A binder for this site on the YbaB/EbfC DNA-binding family protein from Tomitella faced a mixed chemical problem. An exposed strand edge offered backbone hydrogen bonds, the neighbouring helix presented a largely nonpolar face, and arginines and glutamates bordered both. All structures and effects described here came from computation, and none was measured in an experiment.

Target sequence: MADQGMTVESGDGMAAAVESAWTQVERLRGCAEQMRAAVGTGSSADGSVEAEVDGLGMPAALRLHEEVRALRGPELGARVVEAFAAASHDLARRHRAVQVELGLA

Starting minibinder, 84 residues: DDDEELERFARLFEVVEASPDGDDPWVEIRLRPGVSIEDLQAVFSGLDPGDLIDDLIRLVAAAEDSPRGRRIAARFLARMLRRR

Co-folded model of the target and the binder:
Amino acid sequence: MADQGMTVESGDGMAAAVESAWTQVERLRGCAEQMRAAVGTGSSADGSVEAEVDGLGMPAALRLHEEVRALRGPELGARVVEAFAAASHDLARRHRAVQVELGLA
Amino acid sequence: DDDEELERFARLFEVVEASPDGDDPWVEIRLRPGVSIEDLQAVFSGLDPGDLIDDLIRLVAAAEDSPRGRRIAARFLARMLRRR
């Protein structure tokens, strides 16, 4: 069996295999780039704090709406943590979507 | 003293923007690389949210060291211009 592999232009078959492997490497590199460029966003349950994490999951931005003025400091701190937790979950979802799209799930 | 405190906060932030328009005013803070959620929790838990908007406008002026940040703080837009 192995009709192609056994009978053939081993040079052409080898070149095709190498070319296919490099195409797959480029696809994987593109996946990594998409994941690193992704941004996760989320908000606290009351919507008063919004957060953004970068593609590595690091805090990147924070948005405070005027209703935070009604909170005490510890409550504001808790909302900040809530918002970043939501942003991290959003990032994980986006990362999984990129991996699924590229068949790397 | 006030300037010193603003400088410490400015080390956490790179850029602040505000949107005074519409029914839902907000202020946005861009964070410097390496800031952790734990640091942010500690900082914000210690603030008085009633003065937060004014404090962030002052932090913008210190962090940007720019005419844009100072204009916003001085005129009280309650919101920041996006990086224009």

In the starting model, the binder's second strand ran along the target's strand edge, with V27, I29 and L31 hydrogen-bonded through their backbones to target L64, L62 and A60. Its second helix lay against target G77, V80, V81 and F84, and its third helix met the target loop at L71 and R72. Each variant was made from the best design so far, called the template.

The swaps Q41E and I53A together were predicted to leave binding about the same. In the second helix, E41 rested against target G77 and V81, as the similarly shaped glutamine had. In the third, I53 had only grazed target R69, so alanine probably had little to lose. The starting design remained the template.

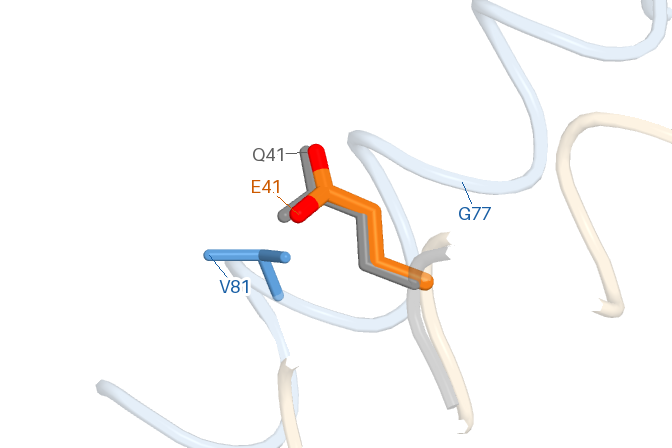
Q41E beside target G77 and V81, with the old side chain gray, the new one orange and target residues blue. Throughout, dashed lines are the polar contacts of just the one model drawn; the text counts only contacts that most of the models share.

Combining D1M with I37V was predicted to boost binding, and this variant became the template. Position 1 made no lasting target contact in either form. In the second helix, the smaller valine kept isoleucine's contacts with target V81 and F84. These contacts did not explain the gain, and neither swap could be credited alone.

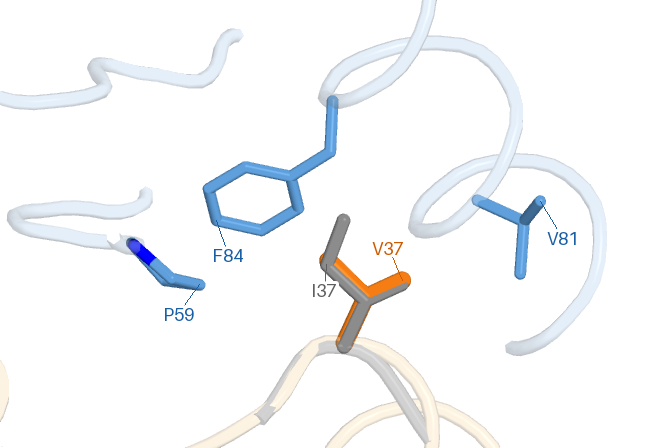
I37V with target P59, V81 and F84.

V27K with I53A was predicted to diminish binding. Lysine kept the strand's backbone bond to target L64, though it put a charge near a nonpolar residue. In this template I53 lay against target L64, V68 and R69, and alanine gave up that packing. The binder's D24 hydrogen bond to target H65 and E28 salt bridge to target R63 also disappeared. Either swap could have been responsible.

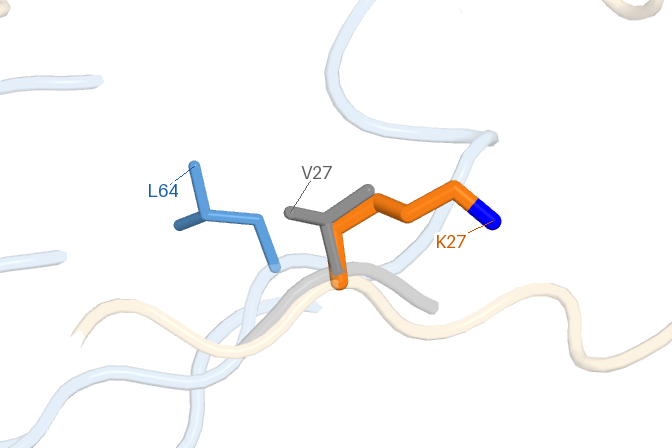
V27K next to target L64.

Predicted binding was essentially unchanged by L31F. At this strand position, phenylalanine preserved leucine's contacts with target P59, A60 and A61, including the backbone bond to A60, and also reached L62. There seemed to be room for a ring but no reward for it, and the template kept leucine.

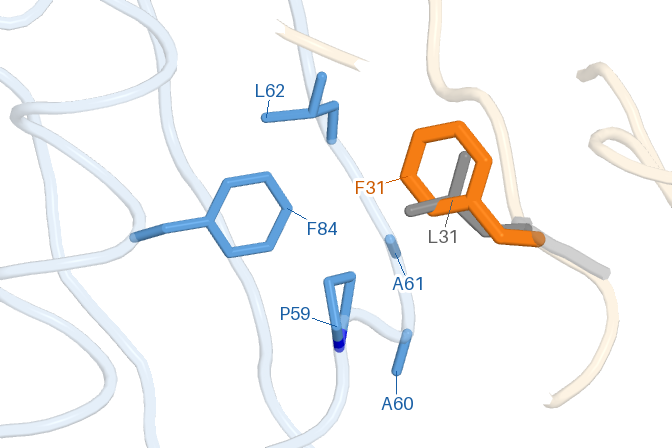
L31F among target P59, A60, A61, L62 and F84.

The variant carrying S45N and P49A was predicted to diminish binding. Position 45 only brushed the target helix, as either serine or asparagine. P49, in the third helix, had nestled among target V68, L71, R72, G73 and L76, whereas alanine touched only R72. Losing the proline ring's fit was the likelier cause, although the pairing left that unproven.

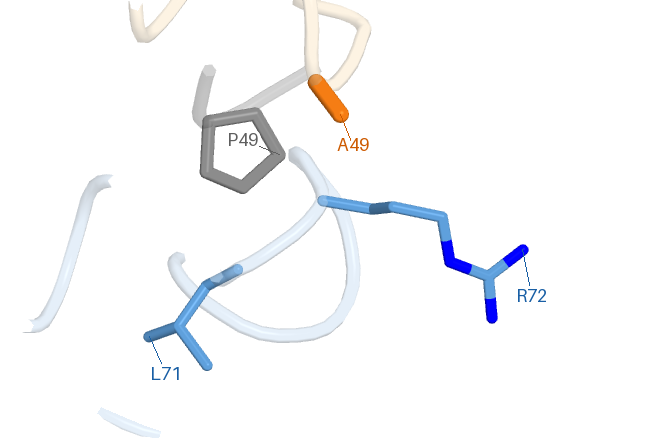
P49A near target L71 and R72, with the old binder laid onto the new pose.

L47A made no appreciable difference to predicted binding and was not kept. Both leucine and alanine in this binder loop merely skimmed target G73, suggesting that the larger side chain added little to the interface.

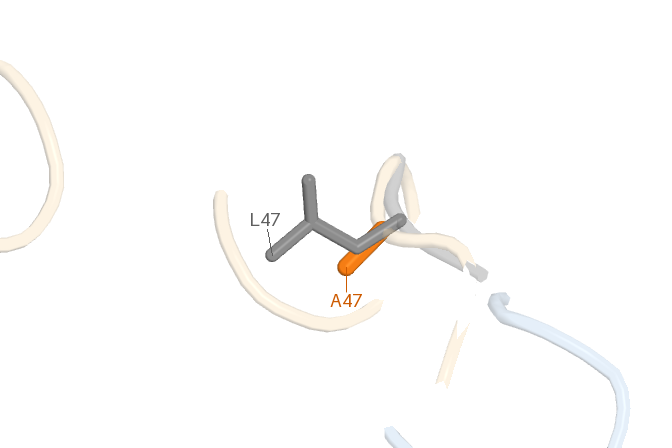
L47A, with no target residue close enough to be drawn.

Diminished binding was predicted for I29H. The backbone bond from this strand position to target L62 survived, and binder F44 even gained a contact with target L64, so the contacts offered no clear explanation. A polar imidazole may have been a poor neighbour for the target's leucines.

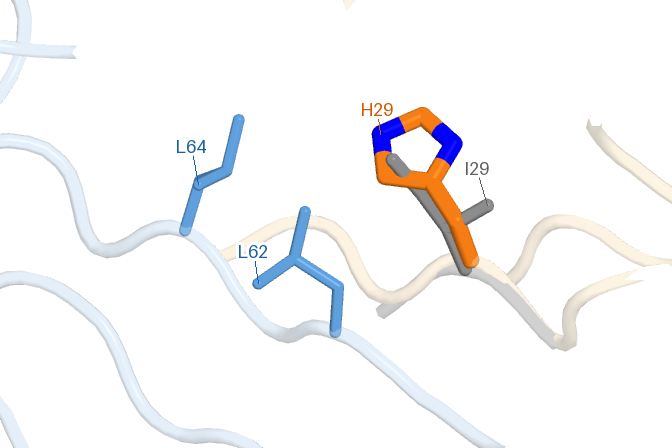
I29H beside target L62 and L64.

With L31I and R79H, predicted binding stayed about level, and the template stood. Like phenylalanine, isoleucine retained the contacts of position 31 and added target L62. Position 79, in the fourth helix, had no stable target contact before or after. Position 31 thus appeared to accept several hydrophobic shapes.

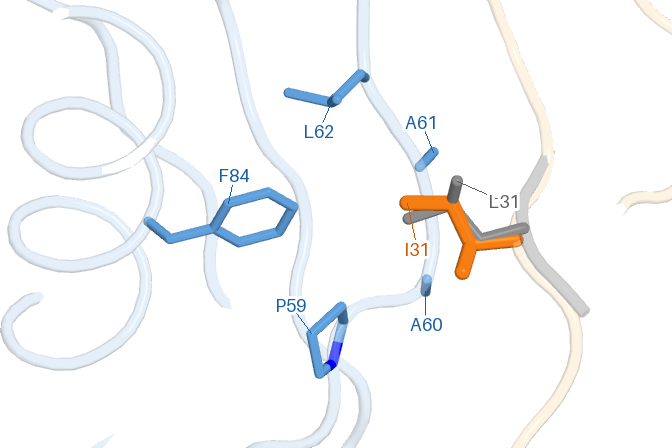
L31I among target P59, A60, A61, L62 and F84.

W26T together with F44Q was predicted to diminish binding sharply. In the template, W26 on the strand had covered target R63 and H65, while F44 in the second helix sat against target L62, L76 and V80. The variant could not be placed reliably on the target, so its contacts were unknown. Trading both aromatics for smaller polar groups plausibly removed important packing, but their shares could not be separated.

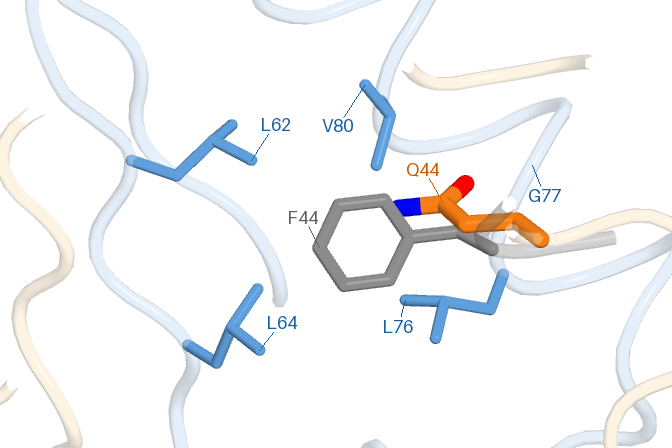
F44Q with target L62, L64, L76, G77 and V80.

Pairing E28V with I53E was predicted to diminish binding. Valine still touched target R63 but could not keep glutamate's salt bridge. E53 formed a salt bridge with target R69 while losing isoleucine's packing against L64 and V68, and binder P25 let go of target E66. The new charge pair apparently did not repay those losses.

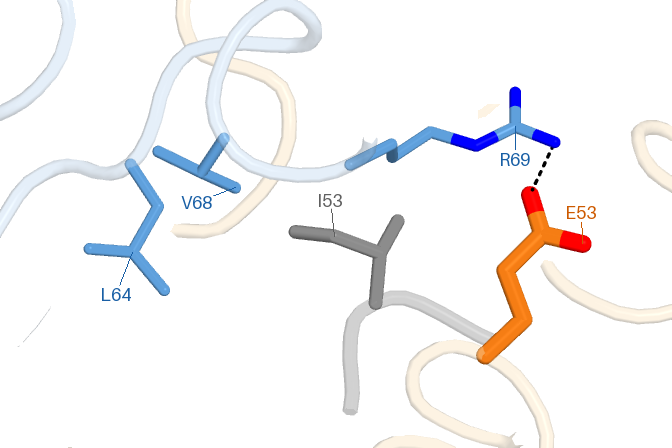
I53E near target L64, V68 and R69.

On its own, F44Y diminished predicted binding. Tyrosine stayed against target L76 and V80 but exchanged the L62 contact for one with G77. Its only addition is a hydroxyl, which is costly to bury without a hydrogen-bond partner and may have displaced the ring within this nonpolar patch.

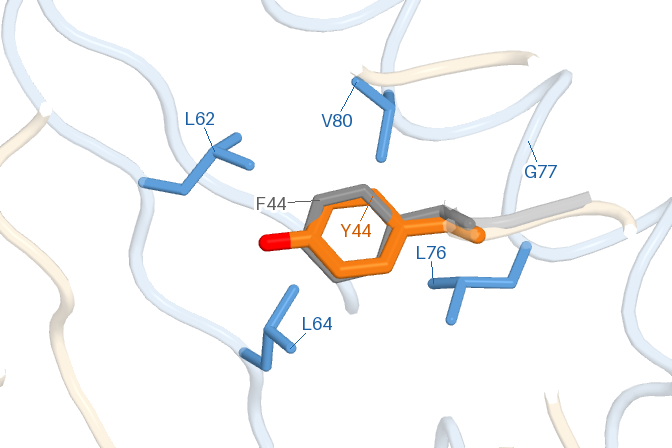
F44Y with target L62, L64, L76, G77 and V80.

The swaps R30V and I53E were jointly predicted to diminish binding. On the strand, R30 had formed a salt bridge with target E52 and leaned on A61, while valine scarcely reached A60 and A61. E53 held no consistent target contact here, and binder P49 lost target V68, G73 and L76. The third helix seemed less well seated, though either swap may have contributed to the outcome.

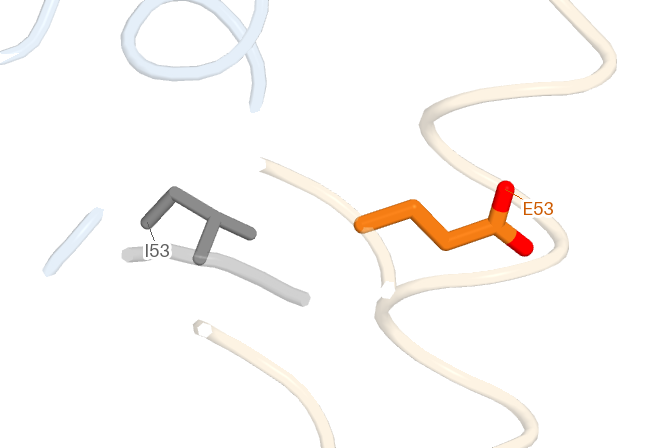
I53E, with the old binder laid onto the new pose and no target residue near enough to draw.

L40I was predicted to boost binding and was carried into the template. Leucine in the second helix had touched target F84, and isoleucine reached P59 as well. Binder F44 also gained target L64, although the G50 backbone lost a hydrogen bond to target R69. Since the two side chains are isomers, the benefit probably came from shape, with branching nearer the backbone fitting this spot better.

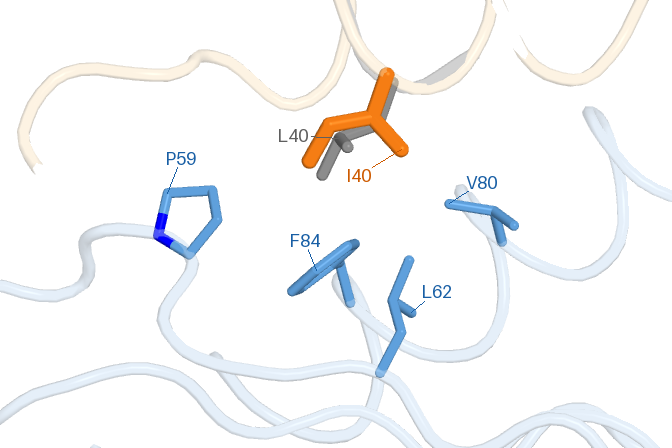
L40I among target P59, L62, V80 and F84.

For V27A with P49E, the prediction was greatly diminished binding. Alanine maintained the backbone bond to target L64. Glutamate made a salt bridge with target R72 but surrendered proline's contacts with V68, L71, G73 and L76, and the binder loop at D24 and P25 lost its hydrogen bonds to target H65 and E66. This again suggested that proline's fit mattered, without excluding a cost from V27A.

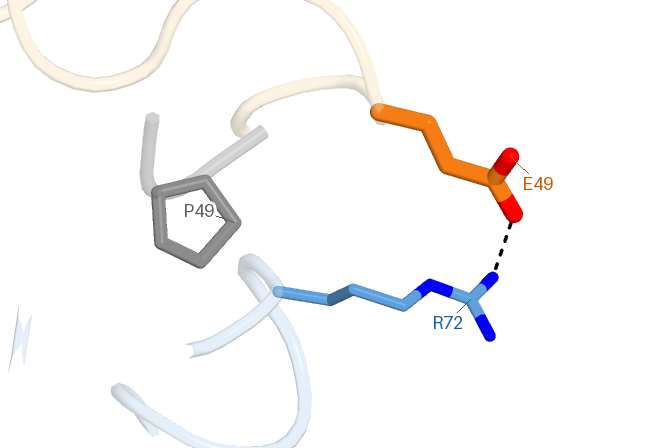
P49E beside target R72, with the old binder laid onto the new pose.

F13V and I53F together were predicted to boost binding, and both entered the template. Loop position 13 had no persistent target contact either way. F53 kept target V68 and R69, left L64, and extended to H65 and E66, while binder I29 replaced F44 against target L64. A broad ring lying across this surface was a plausible source of the gain, though an indirect effect of F13V remained possible.

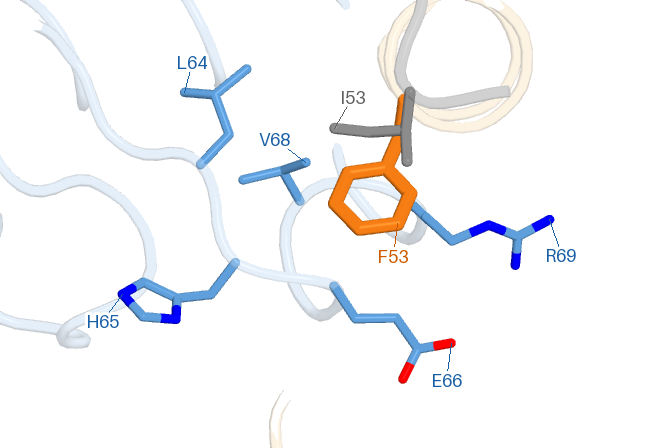
I53F with target L64, H65, E66, V68 and R69.

The combination of P20R and R30E left predicted binding much as it was, and was not adopted. Loop position 20 made no regular target contact with either residue. E30 lost the salt bridge to target E52 and only grazed A60 and A61. That bridge therefore looked dispensable, perhaps because exposed charges are already well served by water.

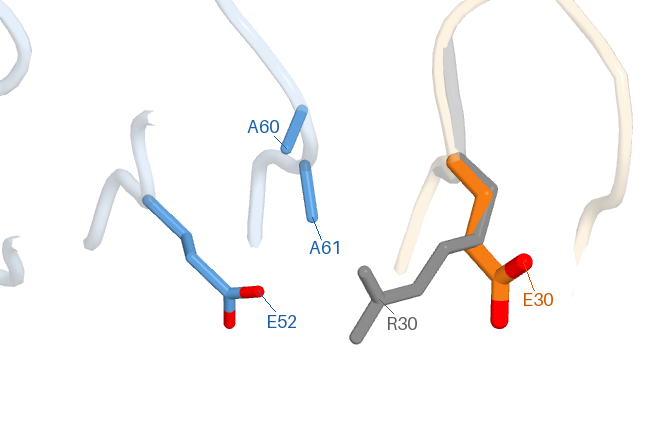
R30E near target E52, A60 and A61.

F53E was predicted to diminish binding severely. Glutamate formed a salt bridge with target R69 but lost the ring's contacts with H65, E66 and V68. Binder D54 lost its own bridge to R69, and P49 slipped off target G73 and L76. This lone swap suggested that position 53 needed packing surface more than a complementary charge, consistent with both I53E variants.

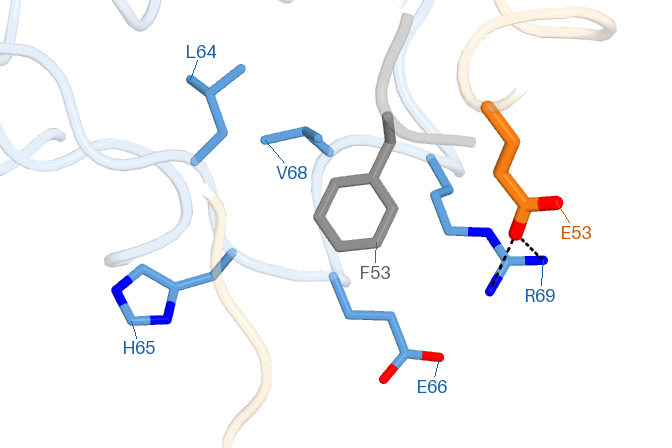
F53E with target L64, H65, E66, V68 and R69.

Markedly diminished binding was predicted for S45N with L52P. Position 45 still made only glancing contact. L52 had lightly touched target L64 and L76, whereas P52 lay against L71 and R72, which binder P49 no longer reached. Proline lacks the backbone NH used in helical hydrogen bonds, so it may have distorted the third helix, although its effect was not isolated.

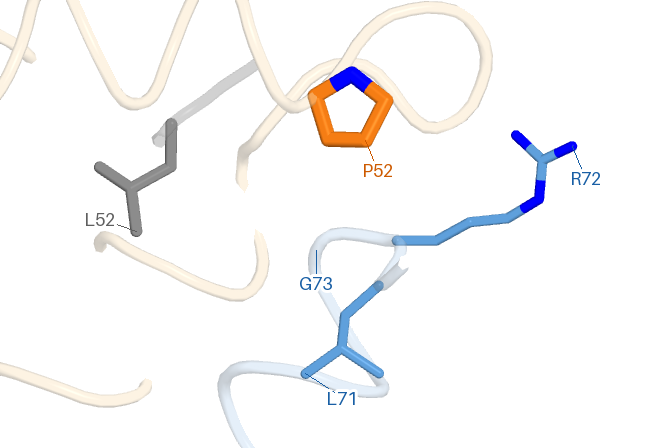
L52P near target L71, R72 and G73, with the old binder laid onto the new pose.

L47D was predicted to diminish binding by a wide margin. Aspartate, like leucine, hardly touched target G73, so direct contacts did not explain the drop. Elsewhere, target L64 exchanged binder V27 and I29 for F44 and F53. Because alanine had been tolerated in an earlier template, the charge or its effect on the loop seemed a likelier cause than lost bulk.

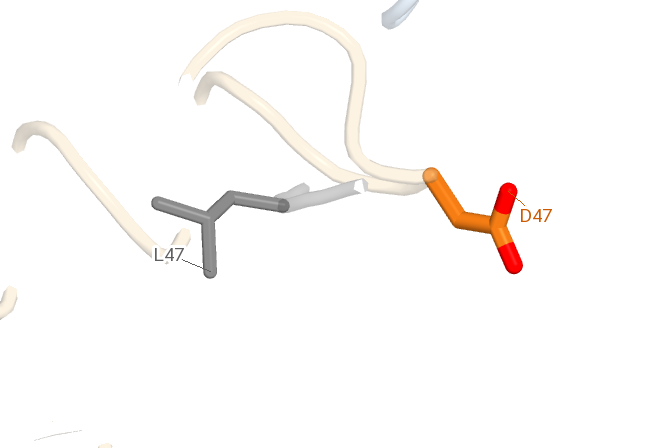
L47D, with the old binder laid onto the new pose and no target residue close enough to show.

The best design was the template carrying D1M, F13V, I37V, L40I and I53F. Together these swaps were predicted to boost binding greatly over the start, and the interface was modelled with confidence.

Final sequence: MDDEELERFARLVEVVEASPDGDDPWVEIRLRPGVSVEDIQAVFSGLDPGDLFDDLIRLVAAAEDSPRGRRIAARFLARMLRRR

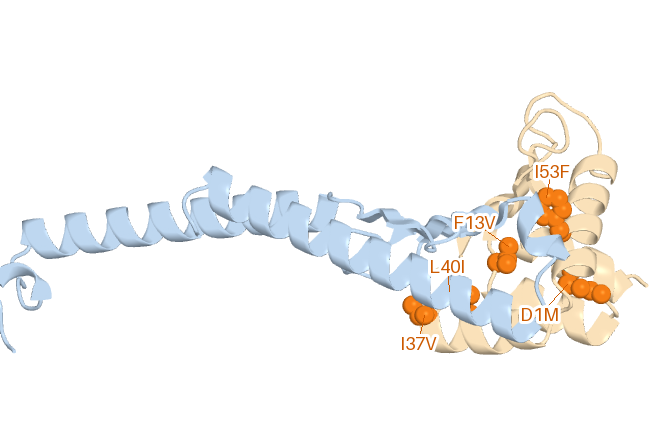
The final complex, with the target pale blue, the binder pale orange and side chains that differ from the start as orange spheres.

The predictions favored a binder that paired its backbone with the target's strand edge and covered the adjoining surface with well-fitted nonpolar side chains. Binder V27, I29 and L31 supplied the pairing, with W26 over target R63 and H65, and position 31 accepted leucine, isoleucine or phenylalanine. In the second helix, the favored arrangement had beta-branched V37 and I40 against target F84 and an unsubstituted phenyl ring at 44 against target L62 and L76. In the third, it had proline at 49 against the target loop and a large hydrophobic residue at 53, with phenylalanine the best of those tried.

The predictions argued against histidine at binder position 29, polar groups at 44, aspartate at 47 and, less certainly, proline at 52. Above all, they disfavored giving up packing at 49 or 53 for a salt bridge to a nearby target arginine, since every variant that made that trade had lower predicted binding.